# Nanobody variants against a bacterial TusE/DsrC/DsvC family sulfur relay protein

Target protein: MAIELDGQTIRTNHDGYVLDRDKWTPALAEVLARLDGIELTEEHWQVILYLRDFYKEYGISPNVRVMLKHMREQWGDERVDRDHLYDLFPKGPAFQGTKYAGLPKPHACVDG

Starting nanobody, numbered sequentially along the chain: QVQLQESGGGLVQPGGSLRLSCAASGFTSDIYLMRWYRQAPGEEREFVAFILIDYPYRNYADSVKGRFTISRDNGKNTLYLQMNSLKPEDTAVYFCVADARFIADSWGQGTQVTVSS

Predicted starting complex, target first:
């Protein structure tokens, strides 16, 4: 697929994952989320930016269990559970989160 | 840790302006997102605005779009909220919030804004 944004053509695979990760911007994240019917809130951005930092450090994306542990520990909010992450990312926090973060699609064995 | 100190609150007439400041100190290099929240008496805290630190991106609650501007001064580690066209509904304690890597988010003590005839 081709996305026209800020005078650039940004290409994705058939699942919507960006092919050239160096072209990622917050505006691209908003376009990708809006194609899925999602308006990005500050809570979405906290997850998206965590995924980018995690990938920068480890070269892989975390699964939903690791994401959940991070959100609870970093925010000090015991109300954060799997249902909350799935409310933010209904088709899978790991899959949608990495897509909007401009990261490679997680392996098929990743939960969510 | 990150420490936050808000200032600039006060009493203002409807239609007036205020500029809130939030000075950040401590491990500020790990901050990736900064926010303003507000809380009126008897109500839950309400999102106002946020700014990304490493990207030119900011966004606002619908109730303040076009009237409020979030900004920061990298050289002074200071977050700002310029509030124009103030309404009685904007009366609240305003909190500065910083999100840093690997630690819980940090909140300031708040600064009171009162919009009254």
């Amino acid at each position: 697929m081709a996305i026209e944004l800020d005078g650039q053509t940004i290409r994705t695979n058939h699942d919507g994952y960006v092919l050239d990760r160096d072209k990622w911007t917050p505006a691209l994240a908003e376009v990708l989320a809006r194609l899925d019917g999602i308006e990005l809130t500050e809570e979405h951005w906290q997850v998206i930016l965590y995924l980018r930092d995690f990938y920068k450090e480890y070269g892989i994306s975390p699964n939903v269990r690791v994401m959940l542990k991070h959100m609870r520990e970093q925010w000090g909010d015991e109300r954060v559970d799997r249902d909350h992450l799935y409310d933010l990312f209904p088709k899978g926090p790991a899959f949608q989160g990495t897509k909007y973060a401009g990261l490679p699609k997680p392996h098929a064995c990743v939960d969510g | 840790q990150v420490q936050l100190q808000e200032s600039g609150g006060g009493l203002v007439q409807p239609g007036g302006s205020l500029r809130l400041s939030c000075a950040a100190s401590g491990f500020t290099s790990d901050i990736y997102l900064m926010r303003w929240y507000r809380q009126a008496p008897g109500e839950e805290r309400e999102f106002v605005a946020f700014i990304l630190i490493d990207y030119p991106y900011r966004n606002y609650a619908d109730s303040v779009k076009g009237r409020f501007t979030i900004s920061r001064d990298n050289g002074k580690n200071t977050l700002y909220l310029q509030m124009n066209s103030l309404k009685p509904e904007d009366t609240a304690v305003y909190f500065c919030v910083a999100d840093a890597r690997f630690i819980a988010d940090s909140w300031g003590q708040g600064t009171q804004v009162t919009v009254s005839s």

Every structure and every effect on binding described here comes from computation, not experiment.

## Variant 1

Q: Could A100I and I103S cost the starting binder some of its grip on the target?

A: Yes, the predicted grip loosens greatly. Ala100 and Ile103, in the binder's CDR3 loop, both hydrogen-bond to target Gln74 through their backbones. The variant has no reliable pose, so its contacts are unknown. Branched isoleucine may crowd position 100, or polar serine may remove useful hydrophobic bulk at 103. The starting design remains the running best.

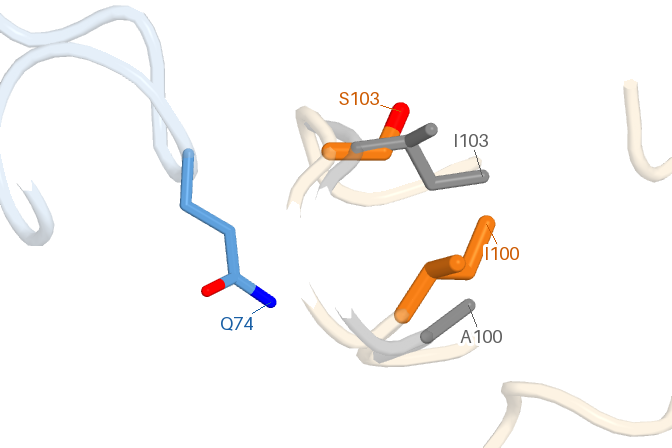
I103S and A100I near target Gln74, overlaid on the earlier pose, with old side chains gray, new ones orange and target residues blue. Each close-up shows one of several predicted models, with close polar atoms joined by dashes; the text follows the consensus of the predictions, so the two can differ.

## Variant 2

Q: With S29D, Y57S and A100L, is binding tightened or loosened?

A: Sharply loosened, by the look of the model, which finds no convincing pose. Binder Ser29 in CDR1 has no consistent target contact to lose. Tyr57 in CDR2, however, lies against target Pro26, Glu30 and Trp45 and hydrogen-bonds to Glu30. Removing its ring could matter, as could enlarging binder Ala100 again. None of the mutations is kept.

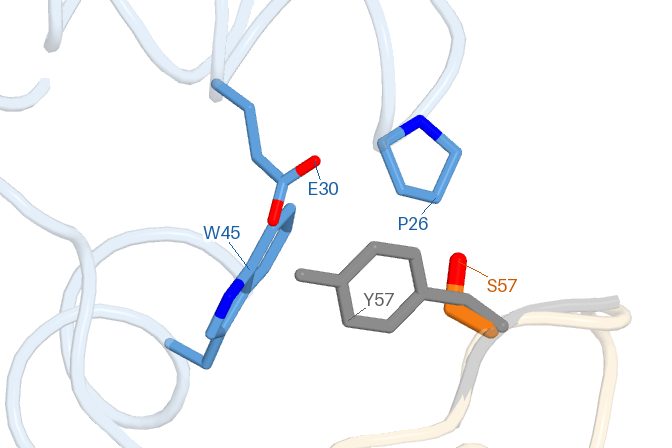
Y57S overlaid on the earlier pose, beside target Pro26, Glu30 and Trp45.

## Variant 3

Q: Can you tell whether L33M and I103F damage the interface?

A: They likely benefit predicted binding instead. In CDR1, Leu33 only grazes target Trp45 and Gln46, whereas Met33 rests against Trp45, perhaps because its flexible, unbranched chain reaches farther. Binder Phe103 keeps the backbone hydrogen bond to target Gln74. The gain comes even though binder Arg35 loses its salt bridge to target Glu42. The pair shares the credit, and this variant becomes the running best.

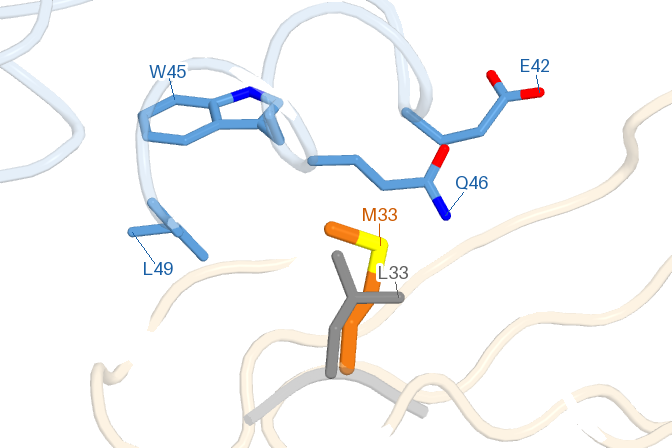
L33M among target Glu42, Trp45, Gln46 and Leu49.

## Variant 4

Q: Could R35H, F50W and Y55Q weaken the binder's hold?

A: Yes, the computed hold weakens drastically, leaving no dependable pose. In the running best, Arg35 touches target Glu42, Phe50 covers Glu42 and Trp45, and Tyr55 sits on Trp24 and Pro26. Histidine is shorter than arginine and mostly uncharged, tryptophan needs extra room, and glutamine lacks an aromatic face. Any of these could be responsible, and all are dropped.

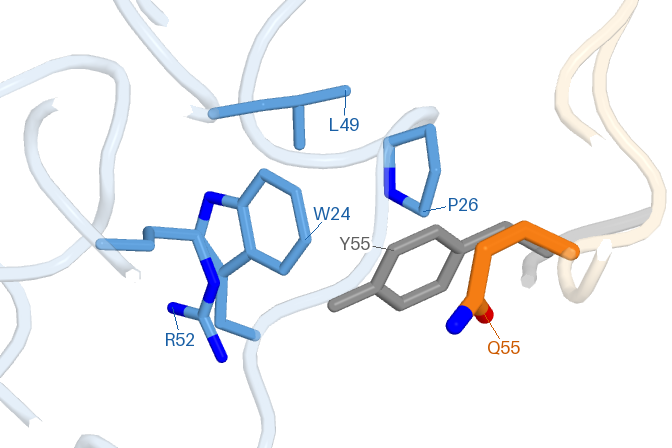
Y55Q overlaid on the earlier pose, near target Trp24, Pro26, Leu49 and Arg52.

## Variant 5

Q: Do L52S, Y57R and D99G tighten binding or loosen it?

A: They loosen it severely in the prediction, and no trustworthy pose emerges. Binder Leu52 in CDR2 fits against target Pro26, Trp45 and Leu49, a hydrophobic patch that serine probably covers poorly. The other mutations remove the binder's Tyr57 ring and the Asp99 side chain, which hydrogen-bonds to target Gln46. Their effects cannot be separated, and the running best stands.

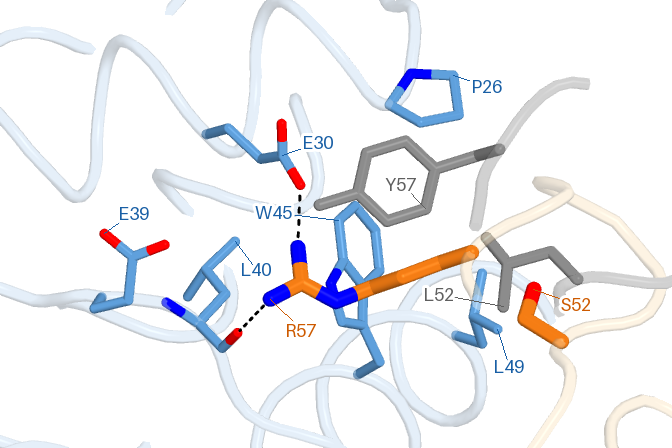
Y57R and L52S near target Pro26, Glu30, Trp45 and Leu49.

## Variant 6

Q: Would you be able to tell me whether R35I, Y55F and A104I harm the interface?

A: Yes, modelled binding suffers badly, with no settled pose. Isoleucine at binder position 35 removes a positive charge beside target Glu42, a plausible cost. Phe55 retains the ring that meets target Trp24 and Pro26, but lacks the hydroxyl. Binder Ala104 only brushes target Glu73 and Gln74, so isoleucine there might fill space or disturb CDR3. The variant is discarded.

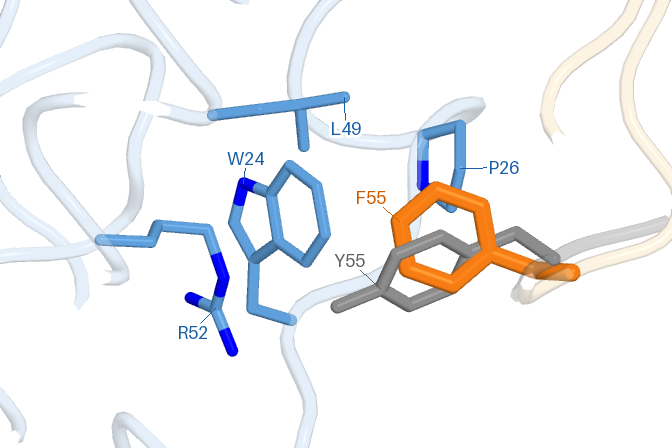
Y55F overlaid on the earlier pose, near target Trp24, Pro26, Leu49 and Arg52.

## Variant 7

Q: Could Y55P and F103L cost the binder some grip?

A: Yes, the predicted grip is far looser. Yet binder Pro55 still touches target Trp24 and Pro26, and Leu103 keeps the backbone hydrogen bond to target Gln74, so the contacts do not explain the drop. Both mutations replace an aromatic ring with something smaller, which may bury less surface. Neither is carried forward.

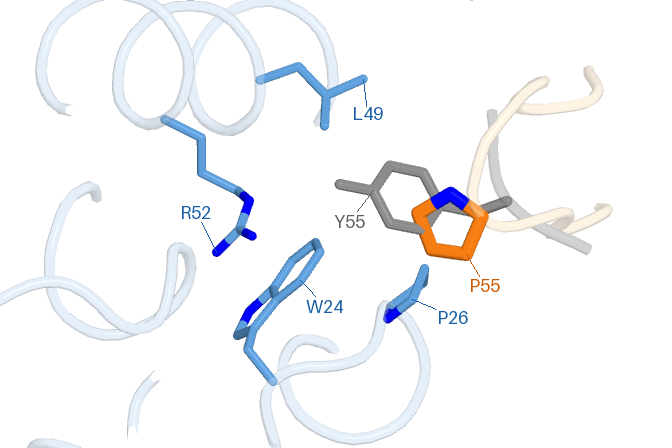
Y55P beside target Trp24, Pro26, Leu49 and Arg52.

## Variant 8

Q: With L52I, Y57S and A104P, is binding tighter or looser?

A: Much looser, judging by the model, which cannot place the binder with confidence. Ile52 stays hydrophobic but branches closer to the backbone, perhaps fitting target Pro26, Trp45 and Leu49 less well. Ser57 gives up a ring on the same patch, and Pro104 restricts the CDR3 backbone. No single cause is established, and the running best is unchanged.

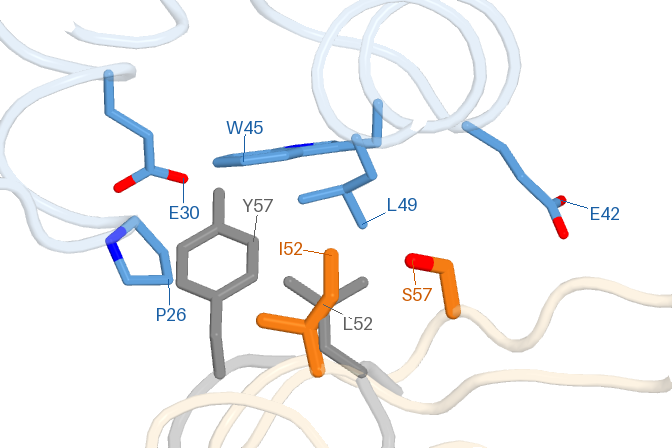
L52I and Y57S near target Pro26, Glu30, Trp45 and Leu49.

## Variant 9

Q: Can you tell whether Y32G, F50N and Y57I damage the interface?

A: Yes, predicted binding suffers heavily, and no credible pose remains. Binder Tyr32 in CDR1 lies against target Leu49 and Gln74 and hydrogen-bonds to the latter, while binder Phe50 and Tyr57 both touch target Trp45. Removing three rings at once probably strips away too much packing surface. The mutations are left behind.

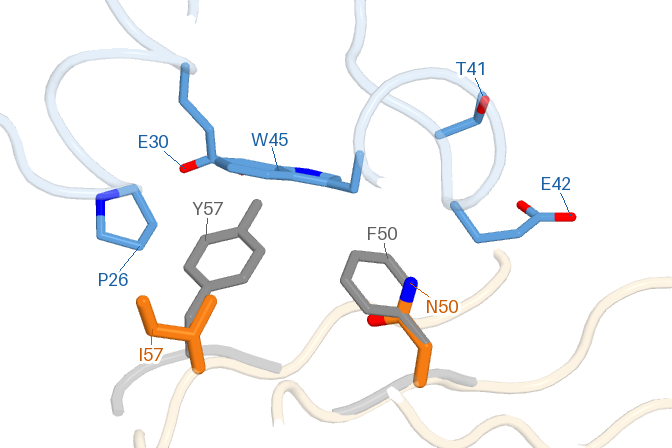
Y57I and F50N overlaid on the earlier pose, near target Pro26, Glu30, Glu42 and Trp45.

## Variant 10

Q: Could R35K, A104T and D105K loosen the binder's grip?

A: No, the computed grip tightens. Binder Lys35 stays against target Glu42 and restores the salt bridge. Thr104 hydrogen-bonds to target Gln74, which alanine scarcely reached. Lys105 rests on target Trp75, replacing Asp105's backbone hydrogen bond to Gln74.

Elsewhere, binder Arg101 gains a salt bridge to target Glu57, and binder Asp99 settles against target Gln46, though close to the like charge of Glu42. Binder Leu52 loses contact with target Leu49. Better charge pairing may underlie the net gain, and all three mutations enter the running best.

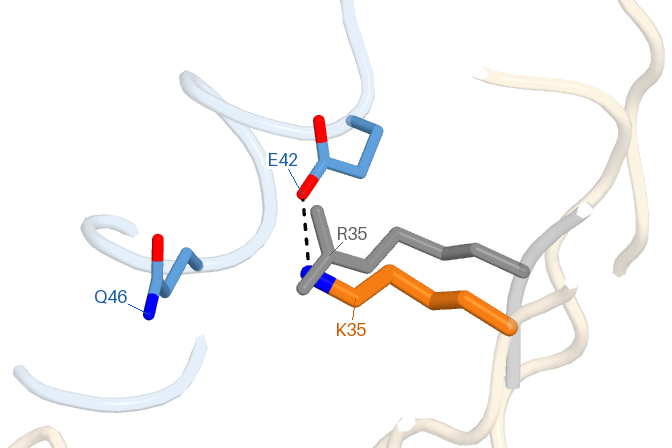
R35K beside target Glu42 and Gln46.

## Variant 11

Q: With F50W, F103Y and K105R, is binding tightened or loosened?

A: Greatly loosened, going by the prediction, which offers no firm pose. In the running best, Phe103 nestles among target Gln46, Val47, Tyr50, His70, Met71 and Trp75. An added hydroxyl may be hard to bury in this largely hydrophobic pocket. Binder Trp50 could also crowd target Glu42 and Trp45, and Arg105 alters the side chain lying on target Trp75. All three are set aside.

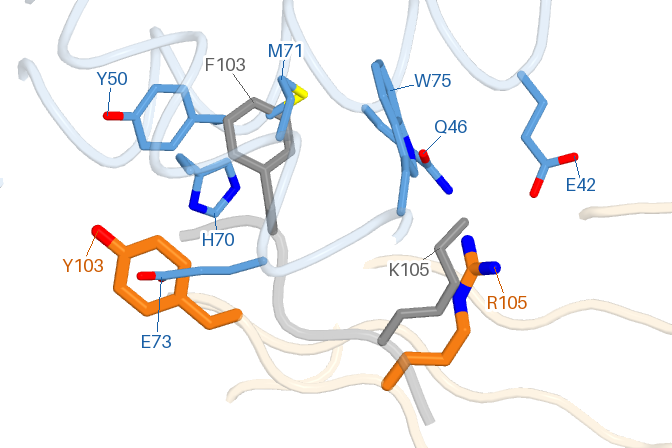
F103Y and K105R near target Gln46, Tyr50, His70, Met71 and Trp75.

## Variant 12

Q: Would you be able to tell me whether Y32R, Y55W and T104A hurt the interface?

A: They likely help, as modelled binding improves. Binder Arg32 keeps the contact with target Leu49 and adds a salt bridge to Asp53, while binder Arg101 loses its own bridge to that aspartate. Trp55 offers target Trp24 and Pro26 a broader ring, though without tyrosine's hydrogen bond to Arg52.

Binder Ala104 gives up the hydrogen bond to target Gln74, and Lys105 leaves target Trp75. Meanwhile, binder Phe102 gains contacts with target Asp53, Phe54 and Glu57. The added packing may outweigh the losses, and this variant becomes the running best.

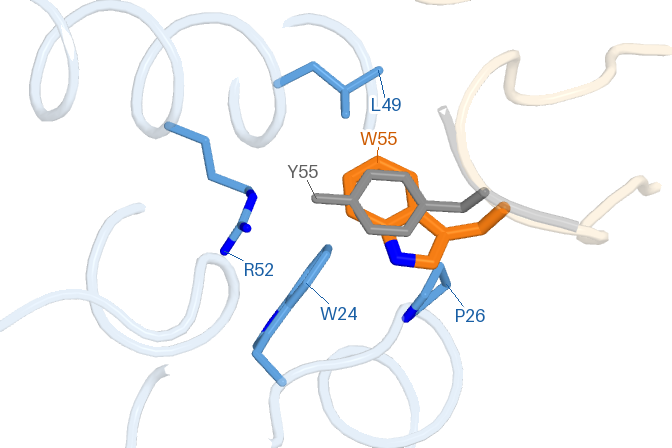
Y55W beside target Trp24, Pro26, Leu49 and Arg52.

## Variant 13

Q: Could F50Y and D99A cost the binder some of its hold?

A: No, the predicted hold stays about as before. Binder Tyr50 still covers target Glu42 and Trp45 and adds a hydrogen bond to Trp45. Ala99 loses the hydrogen bond and most contact with target Gln46, while binder Lys105 returns to target Trp75. These changes may cancel out or each be minor. The running best is retained.

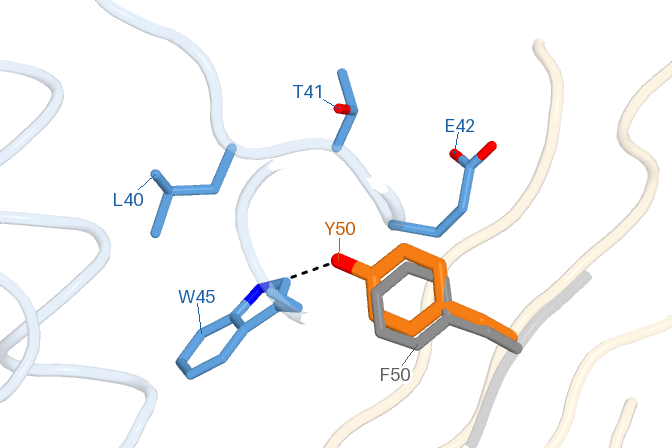
F50Y near target Leu40, Thr41, Glu42 and Trp45.

## Variant 14

Q: Do F50Y and Y57D tighten binding or loosen it?

A: Seemingly neither, in the model. Binder Tyr50 again hydrogen-bonds to target Trp45. Asp57 touches only target Pro26, giving up the packing on Glu30 and Trp45 and the hydrogen bond to Glu30. The ring at binder position 57 therefore appears dispensable here, possibly because Tyr50 compensates. Neither mutation is adopted.

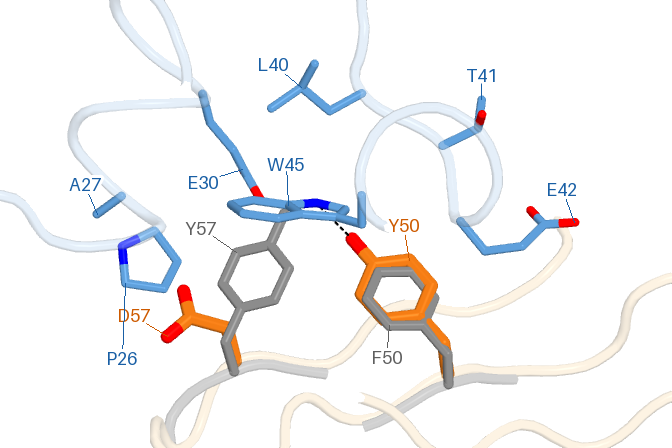
F50Y and Y57D near target Pro26, Glu30, Glu42 and Trp45.

## Variant 15

Q: Can you tell whether F50V, Y57G and A104V damage the interface?

A: Yes, computed binding suffers greatly. Binder Val50 reaches target Glu42 but no longer Trp45, Gly57 makes no lasting contact, and Met33 slips off Glu42. Binder Val104 does gain packing on target Gln74. Comparison with variant 14 suggests that target Trp45 can spare one of these two neighbouring rings, but perhaps not both. The running best stands.

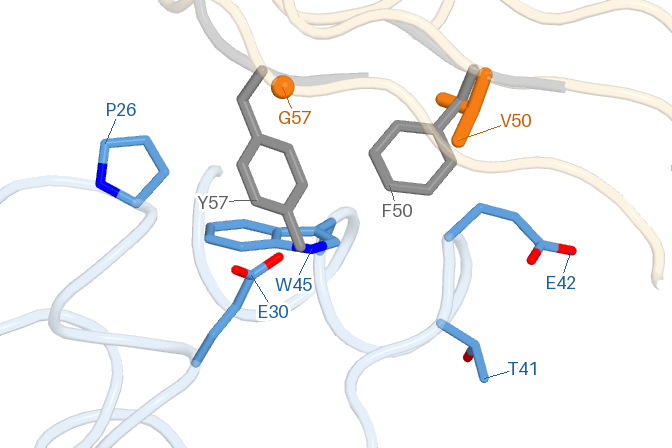
Y57G and F50V near target Pro26, Glu30, Glu42 and Trp45.

## Variant 16

Q: Could L52W and F102T loosen the binder's grip?

A: Yes, the predicted grip loosens markedly. Binder Phe102 spans target Tyr50, Asp53, Phe54, Glu57 and Tyr58, whereas Thr102 packs only on Tyr50 and hydrogen-bonds to Asp53. Binder Trp52 adds target Leu49 to its contacts with Pro26 and Trp45. However, binder Met33 loses target Glu42 and Gln46, and Asp99 loses its hydrogen bond to Gln46. The missing ring, crowding by tryptophan, or both may be responsible. Neither mutation is kept.

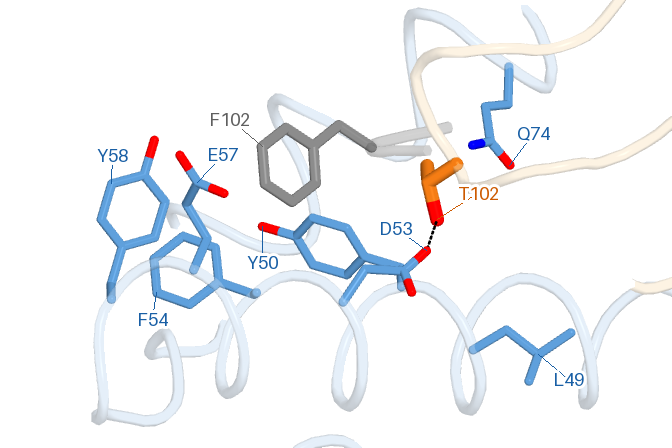
F102T among target Tyr50, Asp53, Phe54, Glu57 and Tyr58.

## The overall best design

Variant 12 is the overall best, carrying Y32R, L33M, R35K, Y55W, I103F and D105K. It has a confidently modelled interface and is predicted to bind far better than the starting nanobody.

Its sequence: QVQLQESGGGLVQPGGSLRLSCAASGFTSDIRMMKWYRQAPGEEREFVAFILIDWPYRNYADSVKGRFTISRDNGKNTLYLQMNSLKPEDTAVYFCVADARFFAKSWGQGTQVTVSS

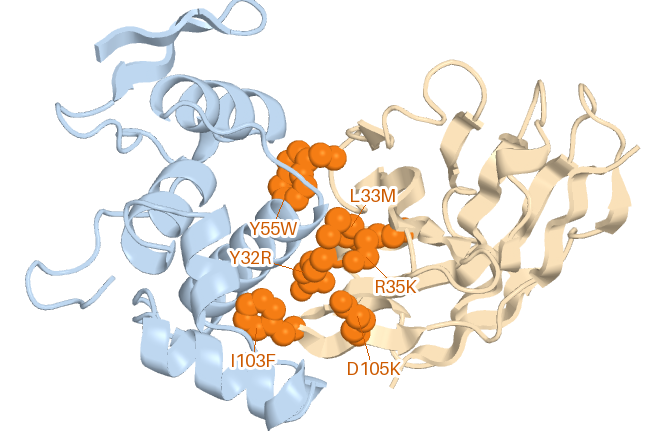
The whole final complex, with the target pale blue, the binder pale orange and side chains that differ from the start as orange spheres.

## What this target wants

The predictions favor broad hydrophobic packing on a mostly helical surface, though every mutation was tested alongside others. Around target Trp45, they favor methionine at binder position 33, leucine at 52, and phenylalanine or tyrosine at 50. Binder Trp55 suits target Trp24 and Pro26. In CDR3, Phe102 covers the patch around target Phe54 and Tyr58, and Phe103 fills the pocket by Val47, Met71 and Trp75.

They also favor positive binder residues facing the target's acids: Arg32 at Asp53, Lys35 at Glu42 and Arg101 at Glu57. The binder's framework residues Tyr37 and Phe47 also contact Glu42. Binder Asp99 and Tyr57 look more negotiable, accepting alanine and aspartate respectively in the presence of Tyr50.

The predictions argue against shrinking the binder's rings at 50, 55, 102 or 103, or removing the charge at 35. Tryptophan at 50 or 52, tyrosine at 103, and large aliphatic residues at 100 or 104 also appear only in variants with much weaker predicted binding.